A binder for this site on Jeotgalibacillus thioredoxin faced a mixed chemical surface. Loops with exposed hydrophobic side chains lay beside a polar, acidic stretch running into a helix. Burying nonpolar surface is generally favorable, but any polar group covered along the way loses its water and needs a new partner.

Target sequence: MVQITANQFYDQMKLMDQPVVLKFSADWCSGCRQIAPVAEAVSEEYSDSVKFYEVNVDQEPELAEQFGVMSLPTFIAFKDGEETGREVAPSASEDTLKAFIKNFTK

The starting design, an 89-residue minibinder: DEYLEKFIRESKSGKEIRFFIDEVNGRPRIVAKVPASVRDYEEIRRLAEEIYYRKLGDEDVYLIVRFYDEDDDGGYFYGTLLISRLTPR

Backbone model:
């Protein structure tokens, strides 16, 4: 999953060509390590229709502050430049992540 | 986890809170490692502000609060994080 900077995220929002999903994470986050392989697999399955990016909150605290991220990992979906939904600290379940994608990136 | 400076403070409940100054992307920040039993977030911020004004007070600095399980000998607390900004007076 491609890591993104705050500036790159704002550039992506201007394109408005595909839904975007951000995964907020940190290297010290054990839940982030647990969900990483599941999130990678799901992101690959939907790669034709959804752009997936990772935000490292230690490197990009501005984005974490801006979106009020209070727990890791957190997934936030965007469509047409606007947040459509988020999943806060979900279990490491493909079904949960697939449901999130289907609900918020149609 | 390399830190430039470390500061030890005590919560009102007698718990040890560890504060660290480190540098990310050429900018200093404050990291607080807080026992999960400490729930007074305003107290954590006030303690961090004391360090900030004494050491870093000329620029905006992020405060990163990470909670850890006291029984898991220095492990990170899964699922809870606070990020806020400290600003000059």
């Amino acid at each position: 999953m491609v890591q993104i900077t705050a500036n790159q995220f704002y550039d992506q929002m201007k394109l408005m060509d595909q839904p975007v999903v951000l995964k907020f994470s940190a290297d010290w986050c054990s839940g982030c390590r647990q969900i990483a392989p599941v999130a990678e697999a799901v992101s690959e399955e939907y790669s034709d229709s959804v752009k997936f990016y990772e935000v490292n909150v230690d490197q990009e605290p501005e984005l974490a502050e801006q979106f009020g991220v209070m727990s890791l990992p957190t997934f936030i979906a965007f469509k047409d430049g606007e947040e459509t939904g988020r999943e806060v600290a979900p279990s490491a379940s493909e079904d949960t992540l697939k449901a999130f994608i289907k609900n918020f990136t149609k | 986890d390399e830190y430039l400076e470390k500061f030890i403070r005590e919560s009102k409940s007698g718990k040890e809170i560890r504060f660290f100054i480190d540098e990310v992307n050429g900018r200093p920040r404050i990291v607080a490692k807080v026992p999960a039993s400490v729930r007074d977030y305003e107290e954590i911020r006030r303690l961090a502000e004391e360090i900030y004004y004494r050491k870093l007070g000329d620029e905006d600095v992020y405060l990163i609060v990470r909670f850890y399980d006291e029984d898991d000998d220095g492990g990170y607390f899964y699922g809870t994080l606070l990020i806020s900004r400290l600003t000059p007076r």

All structures and binding effects described here were predicted by computer, and none was measured in a lab.

At the start, binder Arg66 and Leu81 lay against target Trp28. Leu81 also touched target Leu72 and paired its backbone with target Met70, on which binder Leu82 rested. On the polar side, binder Val24 and Asn25 met target Gln59, and binder Tyr62 lay on the helix. Binder Arg29 and Arg85 formed salt bridges with target Asp58 and Glu65, respectively.

## Mutant 1: Gly79 and Leu81

The edits were glycine 79 to methionine and leucine 81 to phenylalanine, and the predicted binding call was greatly weakened relative to the starting design. Gly79, in a binder loop, had only grazed target Met70, Ser71 and Leu72, while Leu81 on strand 6 had sat against target Trp28 and Leu72. The mutant could not be placed on the target with confidence. Two larger side chains may have crowded the interface, but neither could be blamed alone. Both edits were dropped.

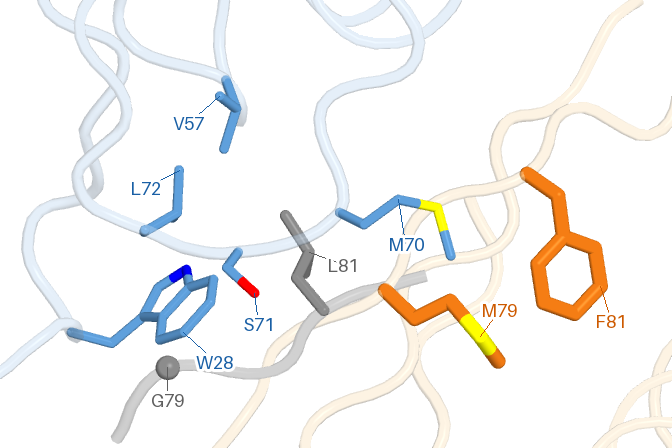
Glycine 79 to methionine and leucine 81 to phenylalanine, laid onto the earlier pose, with old side chains in gray, new ones in orange, and target Trp28, Val57, Met70, Ser71 and Leu72 in blue. The close-ups each come from a single predicted structure, whose polar contacts are dashed; the text counts only contacts that most of the models share.

## Mutant 2: Tyr76

If tyrosine 76 was changed to aspartate, binding was predicted to be comparable. Neither side chain at this strand 5 position kept up a contact with the target, which fit the neutral result. The starting design remained the running best.

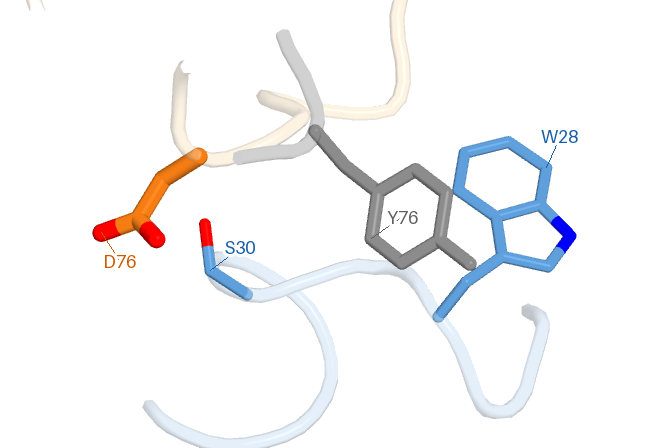
Tyrosine 76 to aspartate, shown with target Trp28 and Ser30.

## Mutant 3: Arg66

Checked in silico, arginine 66 to lysine looked like a downgrade. The arginine, on strand 4, had rested against target Trp28, and the lysine version had no reliable binding orientation. Keeping the positive charge was evidently not enough. Lysine's compact, strongly hydrated ammonium group may have been a poorer neighbor for an indole ring than arginine's flat, diffusely charged tip. The edit was not kept.

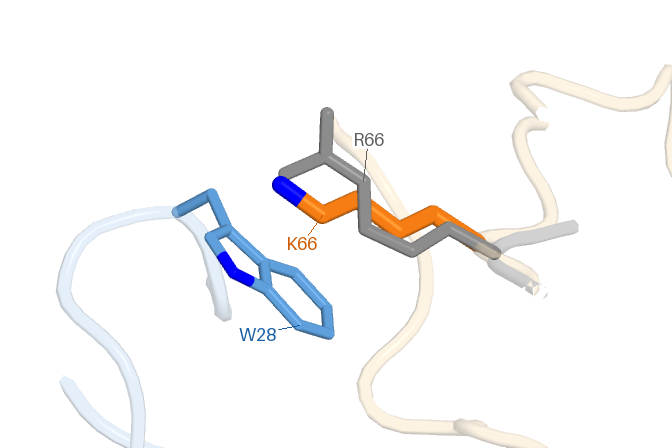
Arginine 66 to lysine, beside target Trp28.

## Mutant 4: Thr80

The threonine 80 to asparagine mutant had a tighter predicted grip than before. Threonine in this binder loop had only brushed target Met70 and Ser71, whereas asparagine made a hydrogen bond to Ser71. Its amide reaches farther from the backbone than threonine's hydroxyl, which probably brought the serine within range. This became the running best.

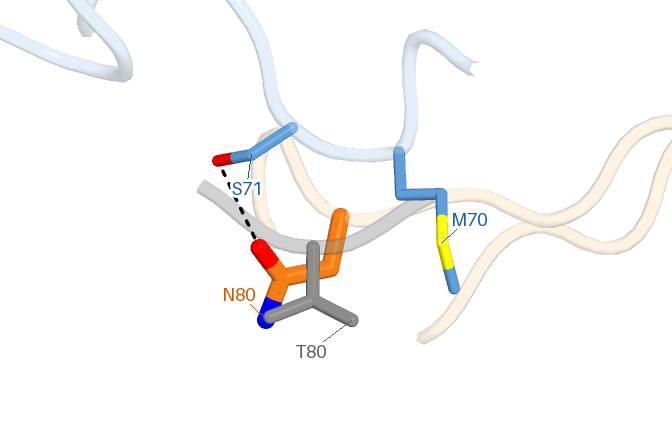
Threonine 80 to asparagine, with target Met70 and Ser71.

## Mutant 5: Gly79 and Ile83

Under glycine 79 to glutamine and isoleucine 83 to tyrosine, computed affinity fell sharply. In the running best, binder Gly79 now shared a backbone hydrogen bond with target Leu72, and Ile83 on strand 6 lightly touched target Val57, Pro61, Ala64 and Glu65. No convincing complex emerged for the mutant.

Glycine lets a backbone approach closely and bend in ways that other residues resist, so a side chain here may have spoiled the pairing. The bulky tyrosine could also have been responsible. Neither edit was carried forward.

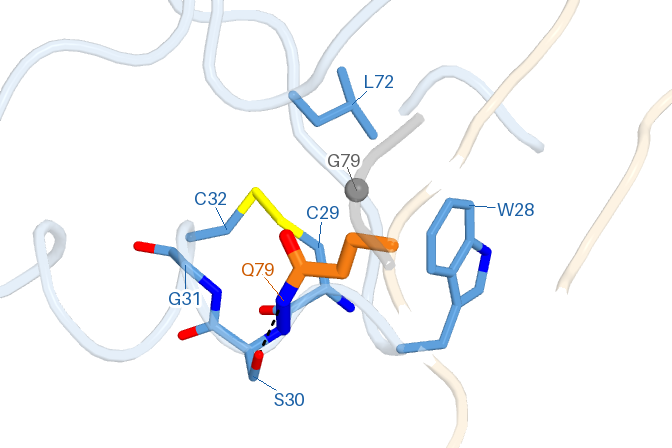
Glycine 79 to glutamine, with target Trp28 through Cys32 and Leu72.

## Mutant 6: Asn25

For asparagine 25 to histidine, the computed call was weaker binding than the running best. From its binder loop, asparagine had hydrogen-bonded to the backbone of target Gln59. Histidine still hydrogen-bonded to that residue and also leaned against it. The backbone bond may have been the more useful one, though the contacts did not clearly explain the loss. Asn25 stayed.

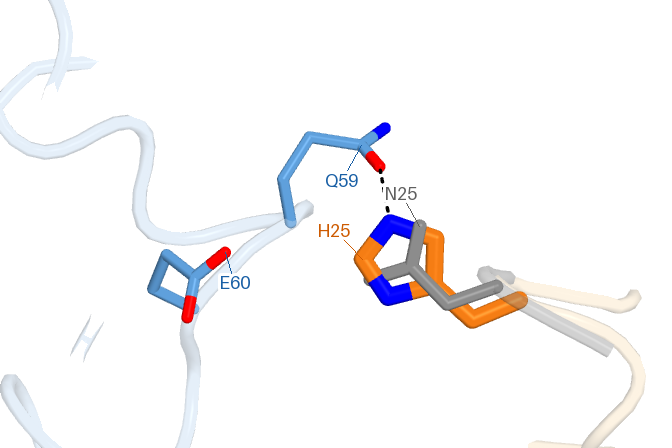
Asparagine 25 to histidine, next to target Gln59 and Glu60.

## Mutant 7: Arg66 and Phe77

With arginine 66 to methionine and phenylalanine 77 to tyrosine, binding was expected to be far better. Methionine lay against target Trp28, as arginine had. On strand 5, phenylalanine had only skimmed target Trp28 and Ser30, while tyrosine hydrogen-bonded to the backbone of target Leu72. Elsewhere, binder Arg29 stopped packing against target Asp58.

Both edits made chemical sense: methionine offered the indole a flexible, uncharged surface, and tyrosine added a hydroxyl that could satisfy a backbone group. Their shares of the gain could not be separated, and both entered the running best.

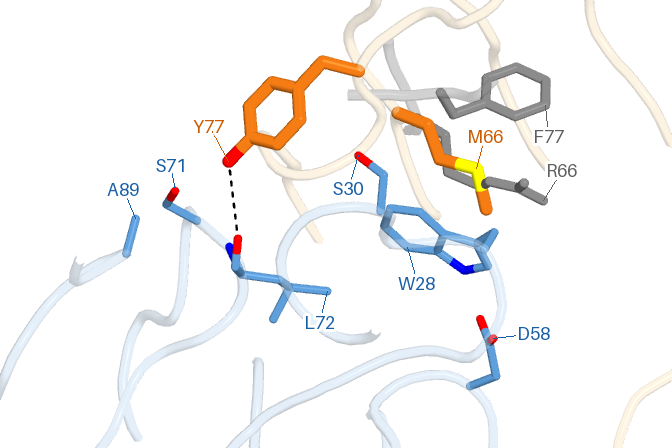
Arginine 66 to methionine and phenylalanine 77 to tyrosine, with target residues including Trp28, Ser30, Asp58 and Leu72.

## Mutant 8: Gly74

In silico, glycine 74 to aspartate came out as a step down. Neither residue at this strand 5 position engaged the target consistently, so the contacts offered no explanation. One possibility was repulsion within the binder, since the new carboxylate directly followed a run of acidic residues. The edit was discarded.

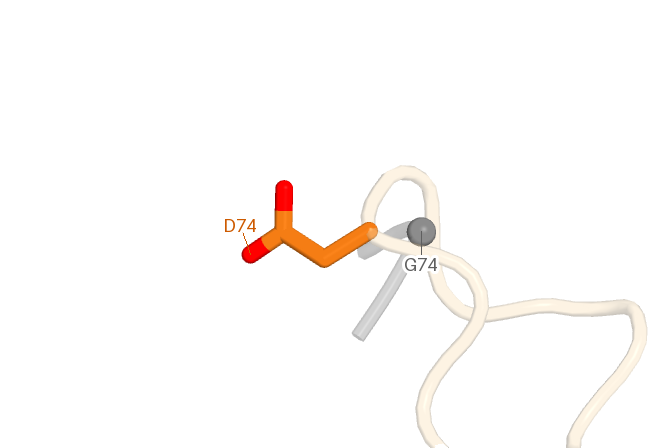
Glycine 74 to aspartate, with no target residue near enough to draw.

## Mutant 9: Tyr62

The tyrosine 62 to leucine mutant's modelled grip was far looser than before. From strand 4, tyrosine had spread across target Pro61, Glu62 and Glu65 and hydrogen-bonded to Glu65. With leucine, the binder's placement became uncertain. This helix surface probably suited a broad ring with a polar tip, and leucine supplied neither. Tyr62 was retained.

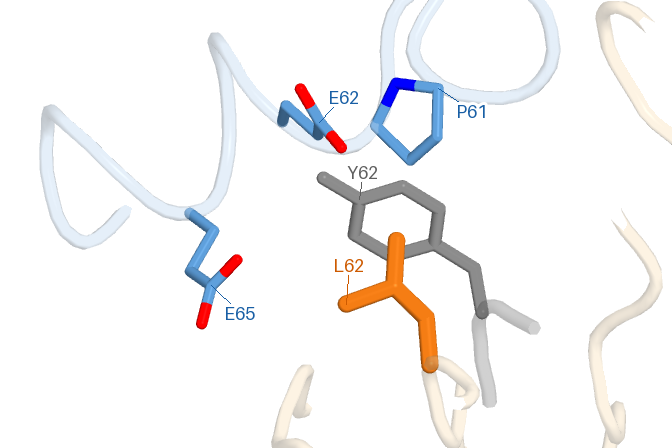
Tyrosine 62 to leucine, with target Pro61, Glu62 and Glu65.

## Mutant 10: Leu82

Under leucine 82 to tyrosine, predicted affinity went up. Both side chains at this strand 6 position rested on target Met70, but the mutant also brought binder Tyr41, on helix 1, against Met70 and binder Leu81 against target Val57. Aromatic rings pair well with methionine's polarizable sulfur, and the added contacts suggested that the surrounding surface had settled more snugly. This became the running best.

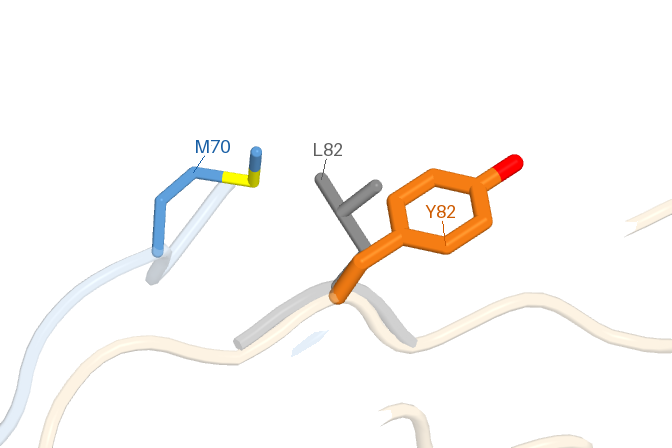
Leucine 82 to tyrosine, against target Met70.

## Mutant 11: Glu2

The edit was glutamate 2 to tyrosine, and the prediction was weakened binding relative to the running best. This loop position near the binder's N-terminus had no lasting target contact before or after. The backbone pairing between binder Tyr78 and target Ser30 was lost, though how the edit led to that was unclear. Glu2 stayed.

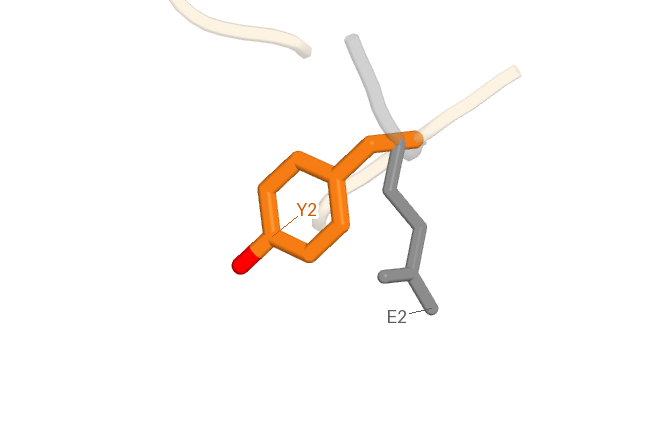
Glutamate 2 to tyrosine, with no target residue within drawing range.

## Mutant 12: Gly74 with Tyr82 present

If glycine 74 was changed to aspartate in the design carrying Tyr82, binding was predicted to be much poorer. Position 74 again had no stable contact with the target, yet backbone hydrogen bonds from binder Tyr78 to target Ser30 and from binder Arg85 to target Glu65 disappeared. Added charge or the loss of glycine's flexibility may have shifted the binding segment that followed. The running best was unchanged.

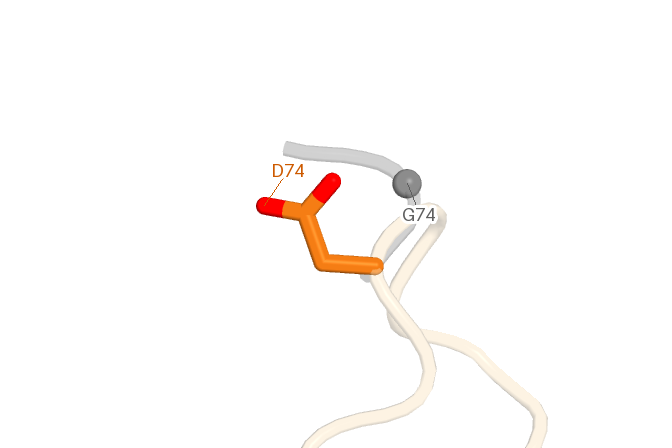
Glycine 74 to aspartate, with the old binder laid onto the new pose and no target residue close enough to show.

## Mutant 13: Tyr76 in a new background

Rechecked in silico, tyrosine 76 to aspartate now looked like a downgrade. By this stage the tyrosine lightly touched target Ser30. Aspartate gave up that contact, and binder Tyr78 lost its backbone pairing with the same serine. The edit had been neutral in the starting design, so the position may have begun to matter as the nearby interface developed. Tyr76 was kept.

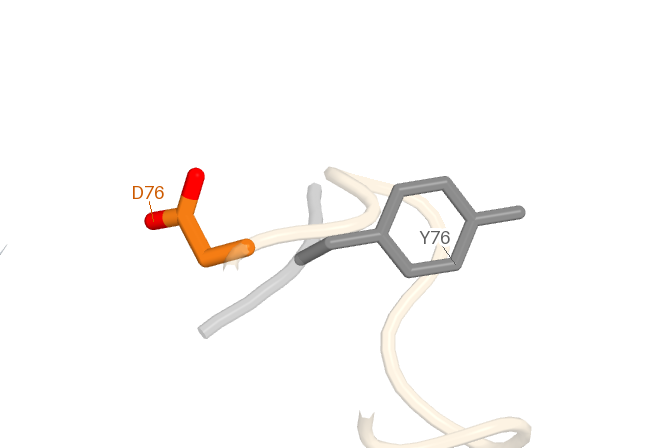
Tyrosine 76 to aspartate, with no target residue close enough to appear.

## Mutant 14: Leu81

The leucine 81 to glutamate mutant had a far looser computed grip. Leucine had nestled among target Trp28, Val57, Met70, Ser71 and Leu72, with its backbone bonded to that of Met70. Glutamate left no trustworthy bound arrangement. The likely reason was the cost of stripping water from a carboxylate in a mostly nonpolar pocket with no positive partner. The edit was dropped.

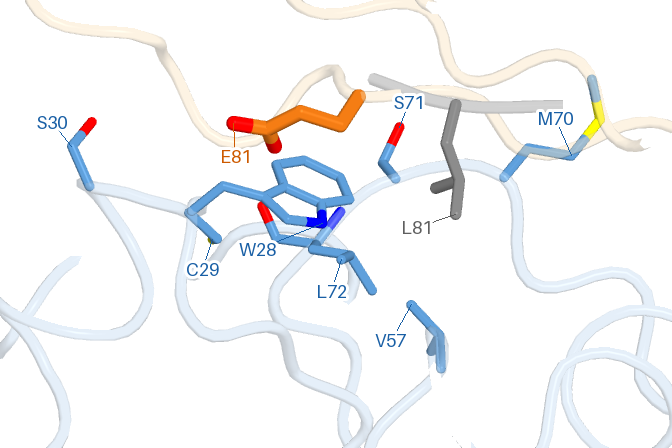
Leucine 81 to glutamate, with target residues including Trp28, Val57, Met70 and Leu72.

## Mutant 15: Asn80

Under asparagine 80 to threonine, a return to the starting residue, modelled affinity dropped steeply. The hydrogen bond to target Ser71 gave way to faint contact with Met70 and Ser71. Binder Tyr41 also came off target Met70, and binder Tyr78 and Arg85 lost their backbone hydrogen bonds to target Ser30 and Glu65, respectively. Asparagine seemed to help seat the wider interface, and it stayed.

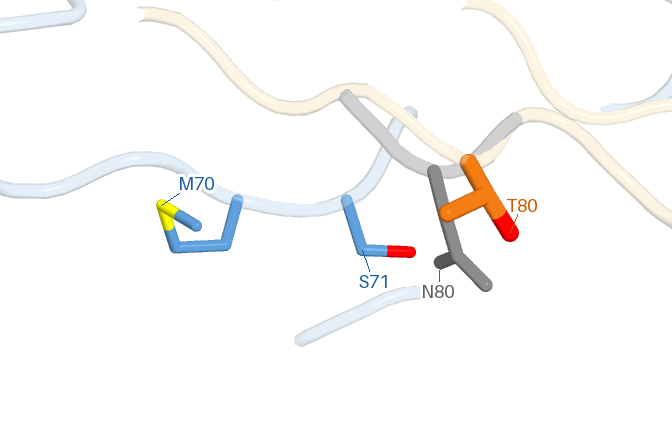
Asparagine 80 to threonine, beside target Met70 and Ser71.

## Mutant 16: Leu81 and Ser84

For leucine 81 to phenylalanine with serine 84 to valine, the predicted call was much weaker binding than the running best. Phenylalanine kept leucine's contacts and also reached target Val69. Farther along strand 6, valine only grazed target Glu65, as serine had. However, binder Tyr41 lost contact with target Met70, and binder Tyr78 lost its backbone pairing with target Ser30.

The larger ring may have propped the surfaces apart despite touching more of the pocket. That would fit mutant 1, but phenylalanine was never tried alone here, so valine could have contributed. Neither edit was kept.

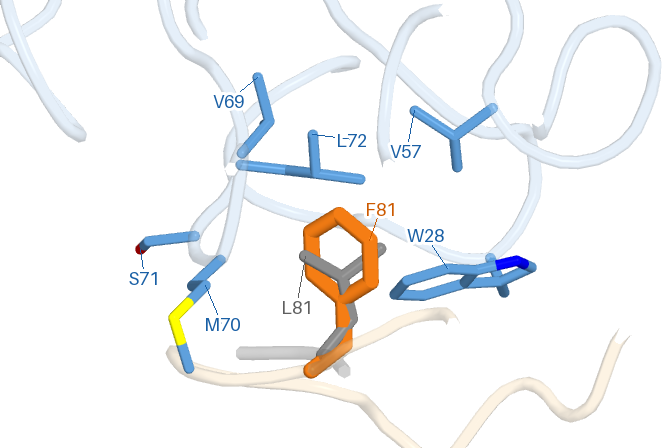
Leucine 81 to phenylalanine, among target Trp28, Val57, Val69, Met70, Ser71 and Leu72.

## The overall best

The best design was mutant 10, predicted to bind far better than the start, with a confidently modelled interface. It carried arginine 66 to methionine, phenylalanine 77 to tyrosine, threonine 80 to asparagine and leucine 82 to tyrosine.

Final sequence: DEYLEKFIRESKSGKEIRFFIDEVNGRPRIVAKVPASVRDYEEIRRLAEEIYYRKLGDEDVYLIVMFYDEDDDGGYYYGNLYISRLTPR

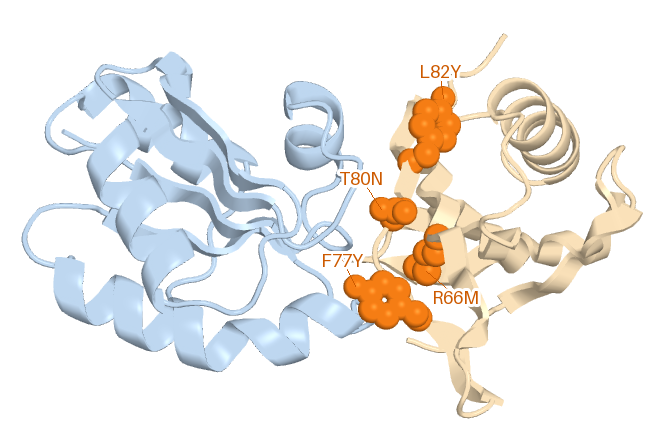
The whole final complex, with the target in pale blue, the binder in pale orange and side chains that differ from the start as orange spheres.

## What this target wanted

The predictions favored a binder that paired its backbone with the target's loops: binder Tyr78 with target Ser30, Gly79 with target Leu72, and Leu81 with target Met70. Along that segment, they favored an amide at 80 to reach target Ser71, a leucine at 81 for the hydrophobic pocket, and an aromatic ring at 82 that joined binder Tyr41 on target Met70. Methionine at 66 and tyrosine at 77 were favored as a pair, ending up against target Trp28 and Ser30, respectively.

On the polar side, the models preferred binder Tyr62, with its ring on the target helix and a hydrogen bond to Glu65, and asparagine over histidine at 25, beside target Gln59. The salt bridge from binder Arg29 to target Asp58 was present in the final design but was never tested directly.

The changes to avoid, by these predictions, were a negative charge at binder position 81, leucine at 62, lysine at 66 and threonine at 80. Extra bulk at 79 or 81 also looked risky, though that evidence came only from paired edits. Aspartate at 74 or 76 and tyrosine at 2 were disfavored in the best design as well, so having little or no contact with the target did not make a position safe to change.